Client: The target is bacterial adenosylmethionine decarboxylase: MNKKSYFGPHLMLDLSECDQERISDLDFIFSFLNTLPDKIGMTKITQPYVFPYTGKIPEDKGITGFVVIAESHLSIHTFVDKGYAFVDLFSCKPFDTDMARDLIVGAFSSLKPEVYMVERGTGFPRDIYGAQVTA
The starting antibody Fv is: VH: EVQLVESGAEVKKPGSSVKVSCKASGGSFSAYEISWVRQAPGQGLEWMGRILPFLQYARYAQKFQGRVTITADESTSTAYMELSSLRSEDTAVYYCARDLIGPYTLTLGYWGQGTTVTVSS VL: QSALTQPASVSGSLGQSVTISCTGTSSNIGLYRYVSWYQQHPGKAPNLMIYDSNRASGVSNRFSGSKSGNTASLTISGLQAEDEADYYCSSLDRSYYTVFGGGTKLTVL

Modelled complex:
């Protein structure tokens, strides 16, 4: 049985020319990860994890963080000196992707956002028990 | 279409404070920054600061740091600017302005009508 | 003192073109920032005209903006009486503060 259904939307943003004060602020990044899920009707099942990270390339220093939302996630990686950030929002539930995009872009004041959205899980089985097929 | 409506004119004494409101309608409030810009009589535009409502994150121009507080109430779609320790030099028209919808950010696409604040003895 | 320098006034005759300059530094206009232009008629709030090379909604194609290095320009062609106003340029600085030019009074002769 072929059902054309999707597990959920995956919204990805590549943010250029971000506000460097915000993308370097651990408390701001934590607040962003902690607040966005509620604004789009998603339930966090962890608190956010947020780490400053320097790595082997000093000019790539920034903040990495994520929060788990049910069977999905919200994550961010910032590159402070480059004014750049990657934001991933994958959800097991439909959400207003236009609103989420606007909140994310607005949070970092990105002047050159690139936005991608994919419906994932075209093969995700939603009724594997099939018990109600004969009902 | 976004509209911003500010509170009415104020007359204040030196040393007091003023709080101006800016109610937004016609669009999303939480995702878009609200700036406050003032204009003294016969002078140019002067940016005071801005707030991102959904994170309650404000930034102030250095000249006003310590005297200005900008807040936002998402439940009423209203931003506020409070300026303390008023002087005669603070006599100006105070505008709120919101980011443009579309290509983002920090371009002041929508403006309130302005609030005249007069500081005199 | 304004962070961005504009001429105090410019003038032009009906139907001609005028250009208003806006000069900053490598820390604002010359950085990775674009320039916005605002029109203000007496007693009215400013109105966004140009952001980067784009016209705001409802703005005539007689208005155009450009930038080279640390200098931005607003060009108004086919000058009309209603174009008589004050014009302000604006940019972001390195700290993401909004900065304005001092304003240019345009007189239509």
């Amino acid at each position: 049985m072929n059902k054309k259904s999707y597990f959920g939307p995956h919204l990805m943003l590549d943010l250029s020319e971000c506000d460097q004060e915000r993308i370097s602020d651990l408390d701001f990044i934590f607040s962003f990860l902690n607040t966005l899920p509620d604004k789009i009707g998603m339930t966090k099942i962890t608190q956010p994890y947020v780490f400053p990270y320097t790595g082997k390339i000093p000019e790539d220093k920034g903040i990495t963080g994520f929060v788990v939302i049910a069977e999905s996630h919200l994550s961010i990686h910032t590159f402070v000196d480059k004014g750049y950030a990657f934001v991933d929002l994958f959800s097991c539930k439909p959400f207003d992707t236009d609103m989420a995009r606007d909140l994310i872009v607005g949070a970092f004041s990105s002047l050159k956002p690139e936005v991608y959205m994919v419906e994932r899980g075209t093969g995700f089985p939603r009724d594997i028990y099939g018990a109600q097929v004969t009902a | 279409e976004v509209q911003l409506v500010e509170s009415g004119a104020e007359v204040k004494k030196p040393g007091s404070s003023v709080k101006v409101s800016c109610k937004a309608s016609g669009g999303s409030f939480s995702a878009y920054e609200i700036s406050w810009v003032r204009q003294a009589p016969g002078q140019g535009l002067e940016w005071m600061g801005r707030i991102l409502p959904f994170l309650q994150y404000a930034r102030y121009a250095q000249k006003f740091q310590g005297r200005v507080t900008i807040t936002a109430d998402e439940s009423t779609s209203t931003a506020y600017m409070e300026l303390s320790s008023l002087r005669s030099e603070d006599t100006a028209v105070y505008y709120c302005a919101r980011d443009l919808i579309g290509p983002y950010t920090l371009t002041l696409g929508y403006w309130g009508q302005g609030t005249t604040v007069t500081v005199s003895s | 003192q304004s962070a961005l320098t504009q001429p105090a006034s410019v003038s032009g005759s009906l139907g001609q073109s005028v250009t208003i300059s806006c000069t900053g530094t490598s820390s604002n206009i010359g950085l990775y920032r674009y320039v916005s232009w605002y029109q203000q008629h007496p007693g009215k709030a400013p109105n966004l005209m140009i952001y980067d090379s784009n016209r705001a909604s409802g703005v005539s194609n007689r208005f155009s903006g450009s930038k080279s290095g640390n200098t931005a320009s607003l060009t108004i062609s086919g000058l009309q009486a209603e174009d008589e106003a004050d014009y302000y340029c604006s940019s972001l600085d390195r700290s993401y503060y909004t900065v304005f030019g001092g304003g240019t009074k345009l007189t239509v002769l």

Consultant: None of these binders has been made or tested, so every structure and binding effect is a prediction.

Client: Numbering each chain sequentially, what does Y to V at light position 96 do?

Consultant: The modelled interaction gets much weaker. Light Y96, in CDR-L3, hydrogen-bonds to the backbone of target E17 and rests against C18, D19 and S109. Valine probably cannot span that patch, though the variant has no reliable pose to inspect.

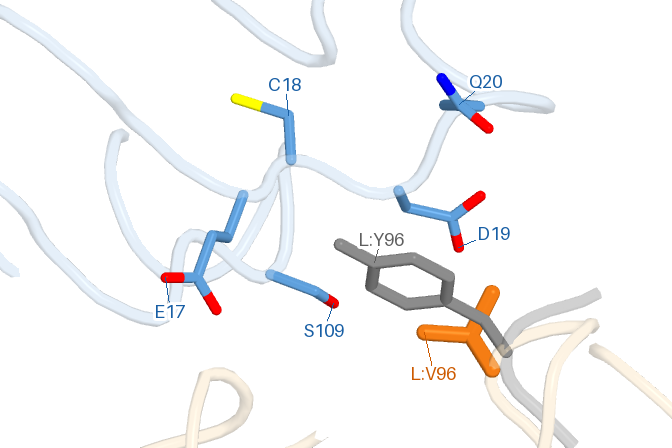
Y to V at light position 96, old side chain gray and new orange, with target E17, D19 and S109 in blue. The close-ups each come from a single predicted structure, whose polar contacts are dashed; the text counts only contacts that most of the models share.

Client: What about F to T at heavy position 54 with Y to M at heavy position 104?

Consultant: Much weaker in the model, with no dependable pose. Heavy F54, in CDR-H2, sits among target F32, T35, L36, K39, L103 and A107, a largely nonpolar helical surface. Heavy Y104, in CDR-H3, hydrogen-bonds to target R101 and D102. Either loss could be responsible.

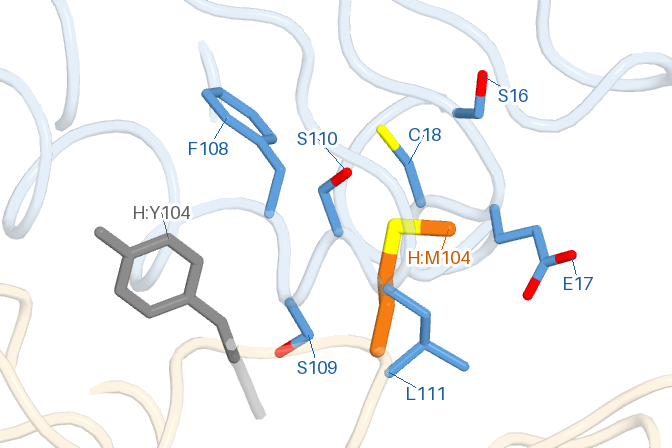
Y to M at heavy position 104, overlaid on the earlier pose, with target E17, S109 and L111.

Client: And Y to E at heavy position 104 with Y to N at light position 96?

Consultant: The modelled interaction is about unchanged, so the starting design remains the template for further replacements. Heavy E104 only grazes target L111, and light N96 touches target D19. Both tyrosines' hydrogen bonds disappear, but a new one from light Y32 to target K112 may compensate.

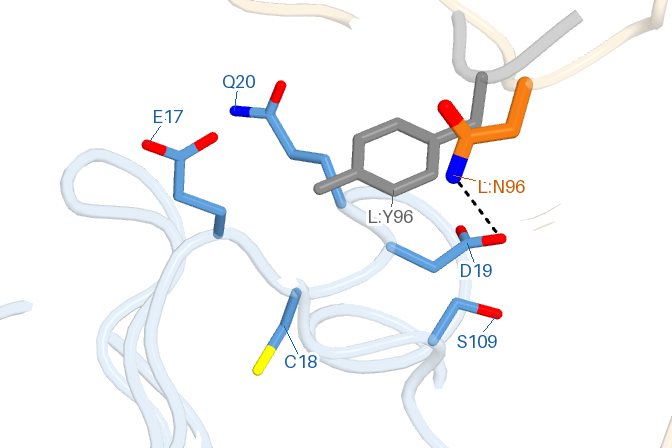
Y to N at light position 96, with target E17, C18 and D19.

Client: How do L to W at heavy position 52 and F to H at heavy position 54 fare?

Consultant: They weaken the modelled interaction greatly, leaving the pose uncertain. Heavy L52 lies against target G106 and A107, where tryptophan may be too bulky. Histidine may also be too polar for the surface heavy F54 covers.

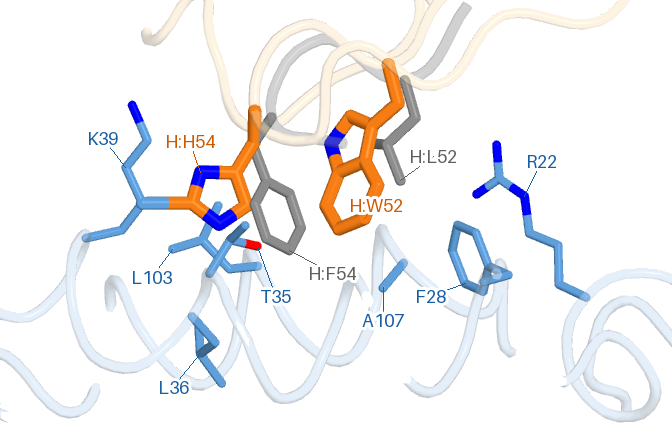
L to W at heavy position 52 and F to H at 54, with target L36, L103 and A107.

Client: What happens with A to Y at heavy position 31?

Consultant: The predicted interaction becomes far weaker. Heavy A31, in CDR-H1, fits against target D102 and L103. No clear pose emerges, but crowding by the large ring is plausible.

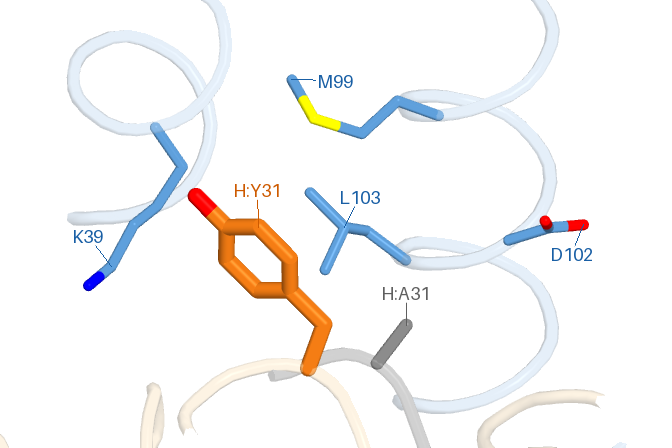
A to Y at heavy position 31, with target M99, D102 and L103.

Client: And R to Y at light position 33?

Consultant: A much weaker modelled interaction results, without a settled pose. Light R33, in CDR-L1, forms a salt bridge with target E17 and touches L111. Neutral tyrosine cannot preserve the charge pair, which may explain the loss.

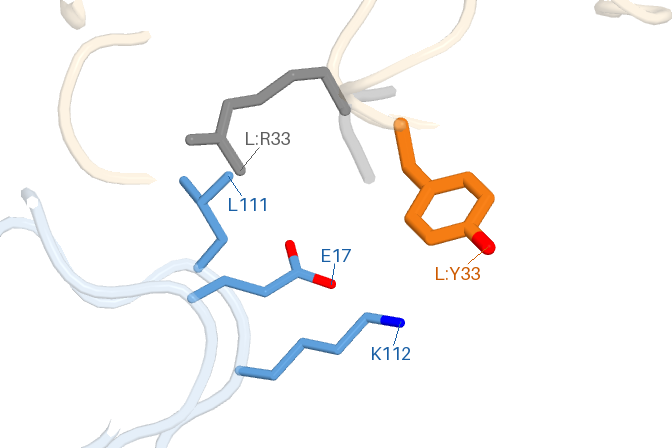
R to Y at light position 33, with target E17, L111 and K112.

Client: What about A to K at heavy position 31 with Y to K at heavy position 32?

Consultant: The modelled interaction weakens sharply, and no trustworthy pose remains. Lysines might seem suited to target D102, but these replacements remove heavy Y32's hydrogen bond to it and put a long side chain where alanine fits.

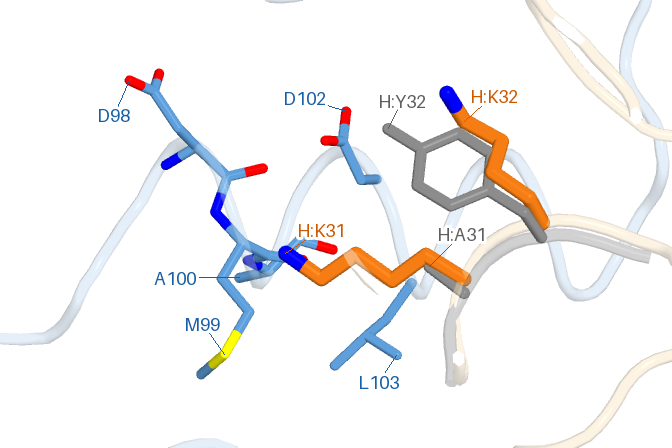
A to K at heavy position 31 and Y to K at 32, overlaid on the earlier pose, with target D102 and L103.

Client: How about L to D at heavy position 55 with Y to N at light position 32?

Consultant: Far weaker, as predicted, with the pose unresolved. Heavy L55 leans on target F28 and T35, while light Y32 has no consistent contact. A charge against that nonpolar surface is the likelier cause, though neither replacement appears alone.

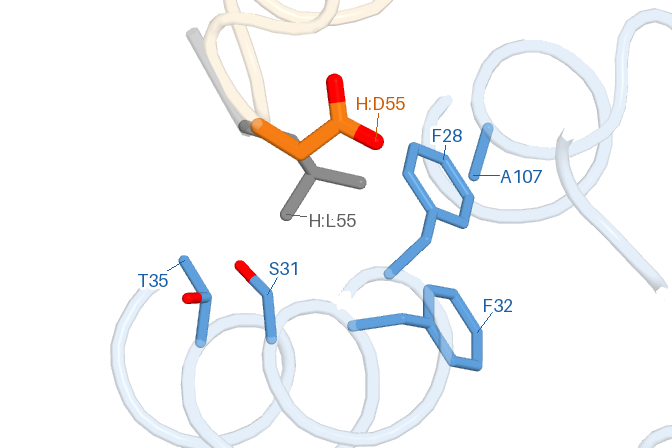
L to D at heavy position 55, overlaid on the earlier pose, with target F28, F32 and T35.

Client: And Y to F at heavy position 104 with Y to G at light position 96?

Consultant: This variant's modelled interaction is much weaker. Phenylalanine lacks the hydroxyl for bonding near target R101 and D102, and glycine offers no side chain to the loop around target E17. Without a credible pose, neither explanation can be checked.

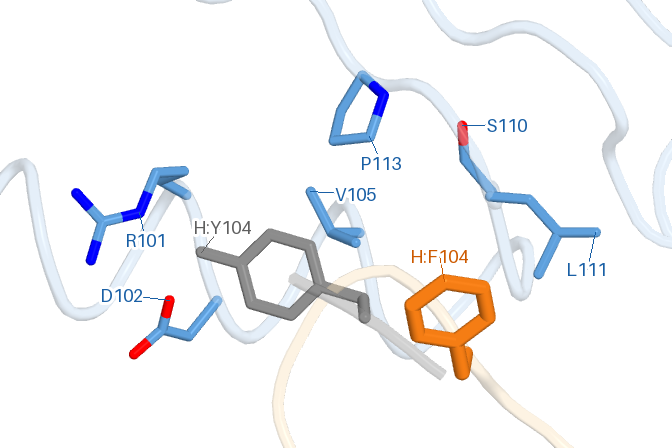
Y to F at heavy position 104, with target R101, D102 and V105.

Client: What does Y to E at light position 96 do?

Consultant: It makes the modelled interaction far weaker. Light E96 holds no lasting contact, heavy Y104 loses its bonds to target R101 and D102, and light R33 leaves target L111. Repulsion from target E17 and D19 may displace the binder.

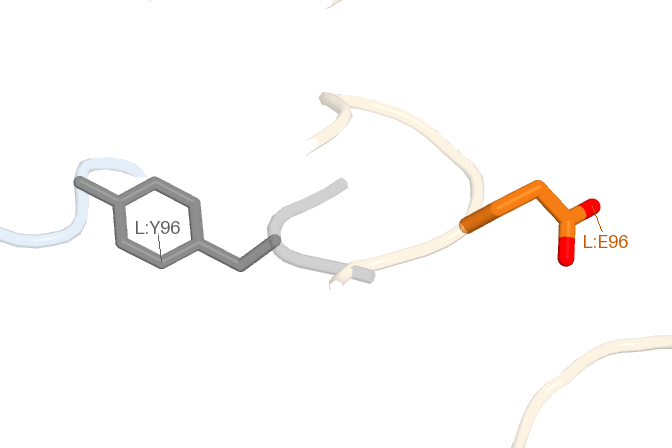
Y to E at light position 96, with the old binder overlaid on the new pose and no target residue near enough to draw.

Client: What about Y to W at heavy position 57 with Y to D at heavy position 104?

Consultant: Predicted strength holds roughly level, and the template stays. Heavy W57 keeps target F28 but exchanges R22 for D25 and D27. Heavy D104 touches only target P113, and light R33 loses target L111. The larger ring may offset these losses, or heavy Y104's bonds may be dispensable.

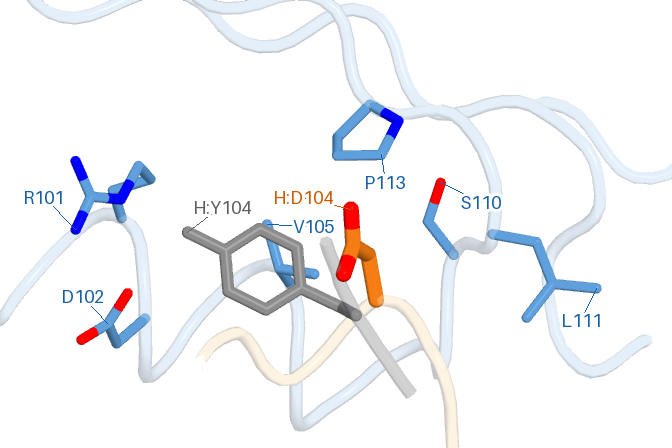
Y to D at heavy position 104, with target R101, D102 and P113.

Client: And Y to R at light position 96?

Consultant: The modelled interaction gets stronger, and this variant becomes the template. Where tyrosine bonds only to target E17's backbone, arginine bonds to the backbones of E17, C18 and S109, and to the S109 side chain. It also touches target D19 and L111, although light R33 loses L111. A long, positive side chain with several hydrogen-bond donors seems to suit this acidic loop region.

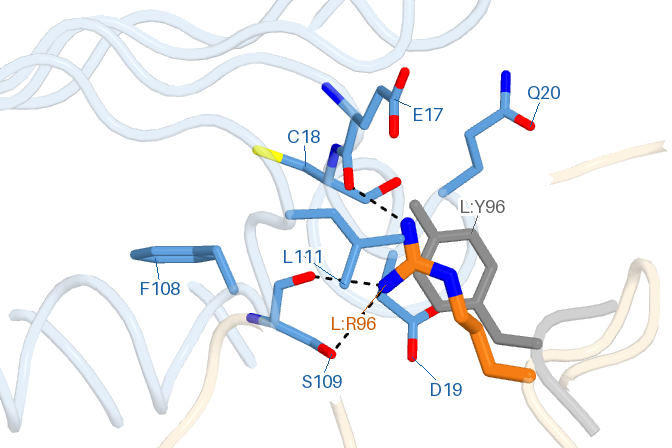
Y to R at light position 96, with target E17, C18 and S109.

Client: How do S to R at heavy position 28 and F to Y at heavy position 54 fare?

Consultant: Together they strengthen the modelled interaction, and both enter the template. Heavy S28, in CDR-H1, has no stable contact, whereas arginine reaches target D96 and D102 for salt bridges and touches M99. Heavy Y54 gives up target F32 and A107 but hydrogen-bonds to the L103 backbone. Heavy L52 and L55 lose some packing. Either replacement could supply the gain.

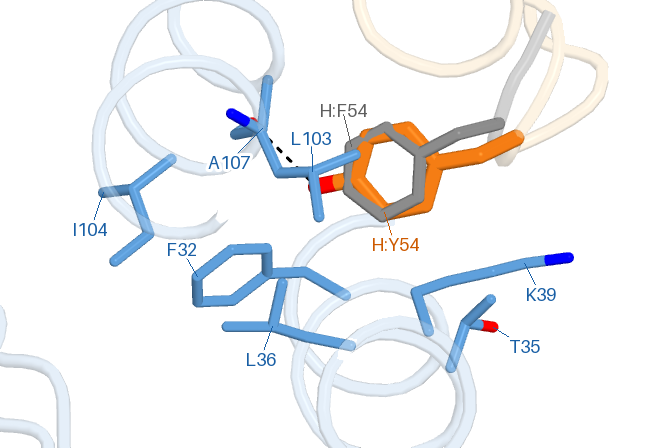
F to Y at heavy position 54, with target T35, L36 and L103.

Client: What about G to H at heavy position 102 with P to K at heavy position 103?

Consultant: Stronger in the model, so the template takes both CDR-H3 replacements. Glycine only brushes target D102 and V105, while histidine hydrogen-bonds to R101. Lysine loses proline's contact with target P113 and finds no steady partner, and light Y34 and L92 leave target L111. The new bond may outweigh this, though altered loop shape could also contribute.

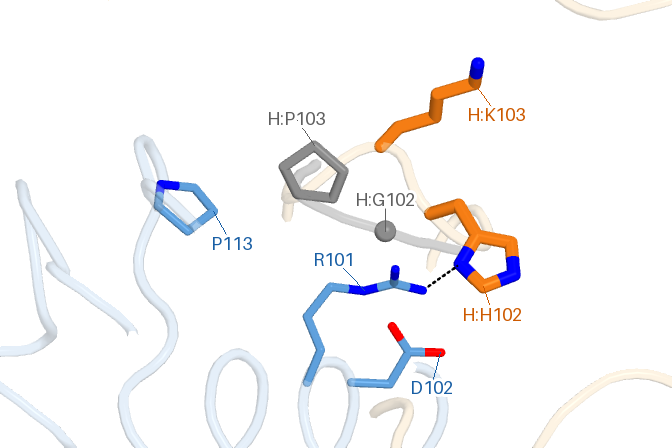
G to H at heavy position 102 and P to K at 103, with target R101, D102 and P113.

Client: And Y to H at heavy position 32 with R to V at light position 96?

Consultant: The modelled interaction gets much weaker. Light V96 touches only target D19, losing arginine's hydrogen bonds. Heavy H32 scarcely reaches target D102, tyrosine's bonding partner, and heavy H102 loses target R101. Valine also hurts alone in the starting design, so it probably contributes here.

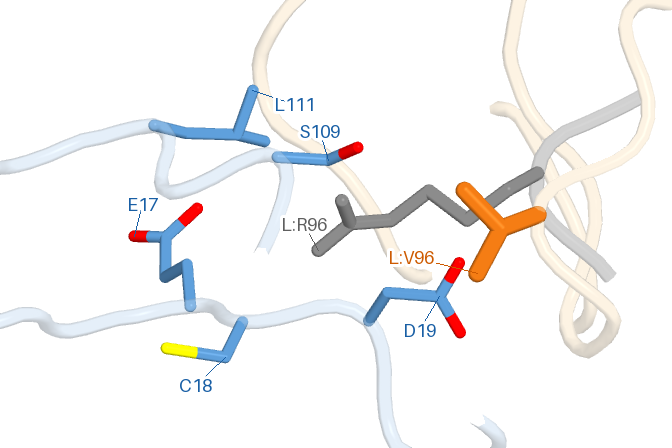
R to V at light position 96, with target E17, D19 and S109.

Client: What happens with Y to F at heavy position 54 and R to Y at light position 96?

Consultant: The predicted interaction is weaker, so the template stands. Heavy F54 regains target F32 and A107 but loses the L103 backbone bond, and light Y96 bonds only to target E17. The extra packing apparently cannot make up for the missing hydrogen bonds.

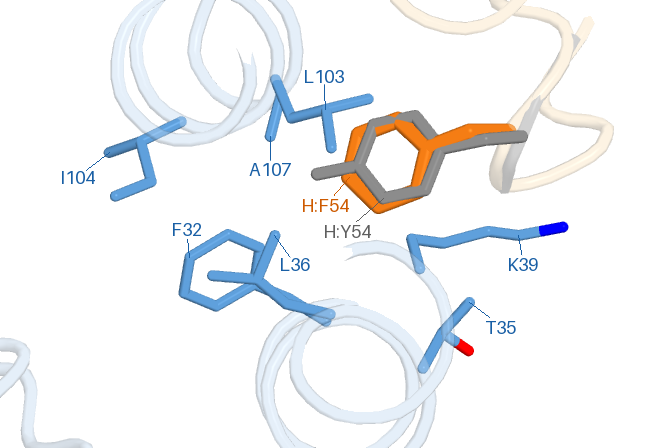
Y to F at heavy position 54, with target F32, L103 and A107.

Client: Which design comes out best?

Consultant: The template with heavy R28, Y54, H102 and K103 and light R96. Its modelled interaction is much stronger than the starting design's, and its interface is predicted with confidence.

Its sequence is: VH: EVQLVESGAEVKKPGSSVKVSCKASGGRFSAYEISWVRQAPGQGLEWMGRILPYLQYARYAQKFQGRVTITADESTSTAYMELSSLRSEDTAVYYCARDLIHKYTLTLGYWGQGTTVTVSS VL: QSALTQPASVSGSLGQSVTISCTGTSSNIGLYRYVSWYQQHPGKAPNLMIYDSNRASGVSNRFSGSKSGNTASLTISGLQAEDEADYYCSSLDRSRYTVFGGGTKLTVL

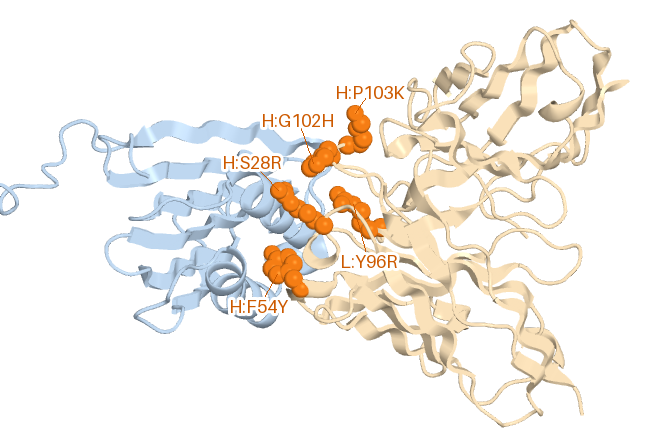
The whole final complex, target pale blue and binder pale orange, with replaced side chains as orange spheres.

Client: What does this target want from a binder?

Consultant: The predictions most clearly favor arginine at light position 96, bonding to target E17, C18 and S109. They also favor heavy R28 beside target D96 and D102, heavy Y54 on the helical surface, and heavy H102 bonding to target R101, although each has support only from paired replacements.

The favored design keeps small heavy A31 and hydrogen-bonding heavy Y32 against target D102, and nonpolar packing from heavy L52, L55 and Y57. Heavy E33, R59 and E74 supply salt bridges, though no variant probes them. Heavy position 104 tolerates acidic residues in two combinations, without gain.

The predictions argue against valine or glutamate at light position 96, bulk at heavy position 31 and tyrosine in place of light R33. Less certainly, they disfavor small polar or charged side chains at heavy positions 54 and 55.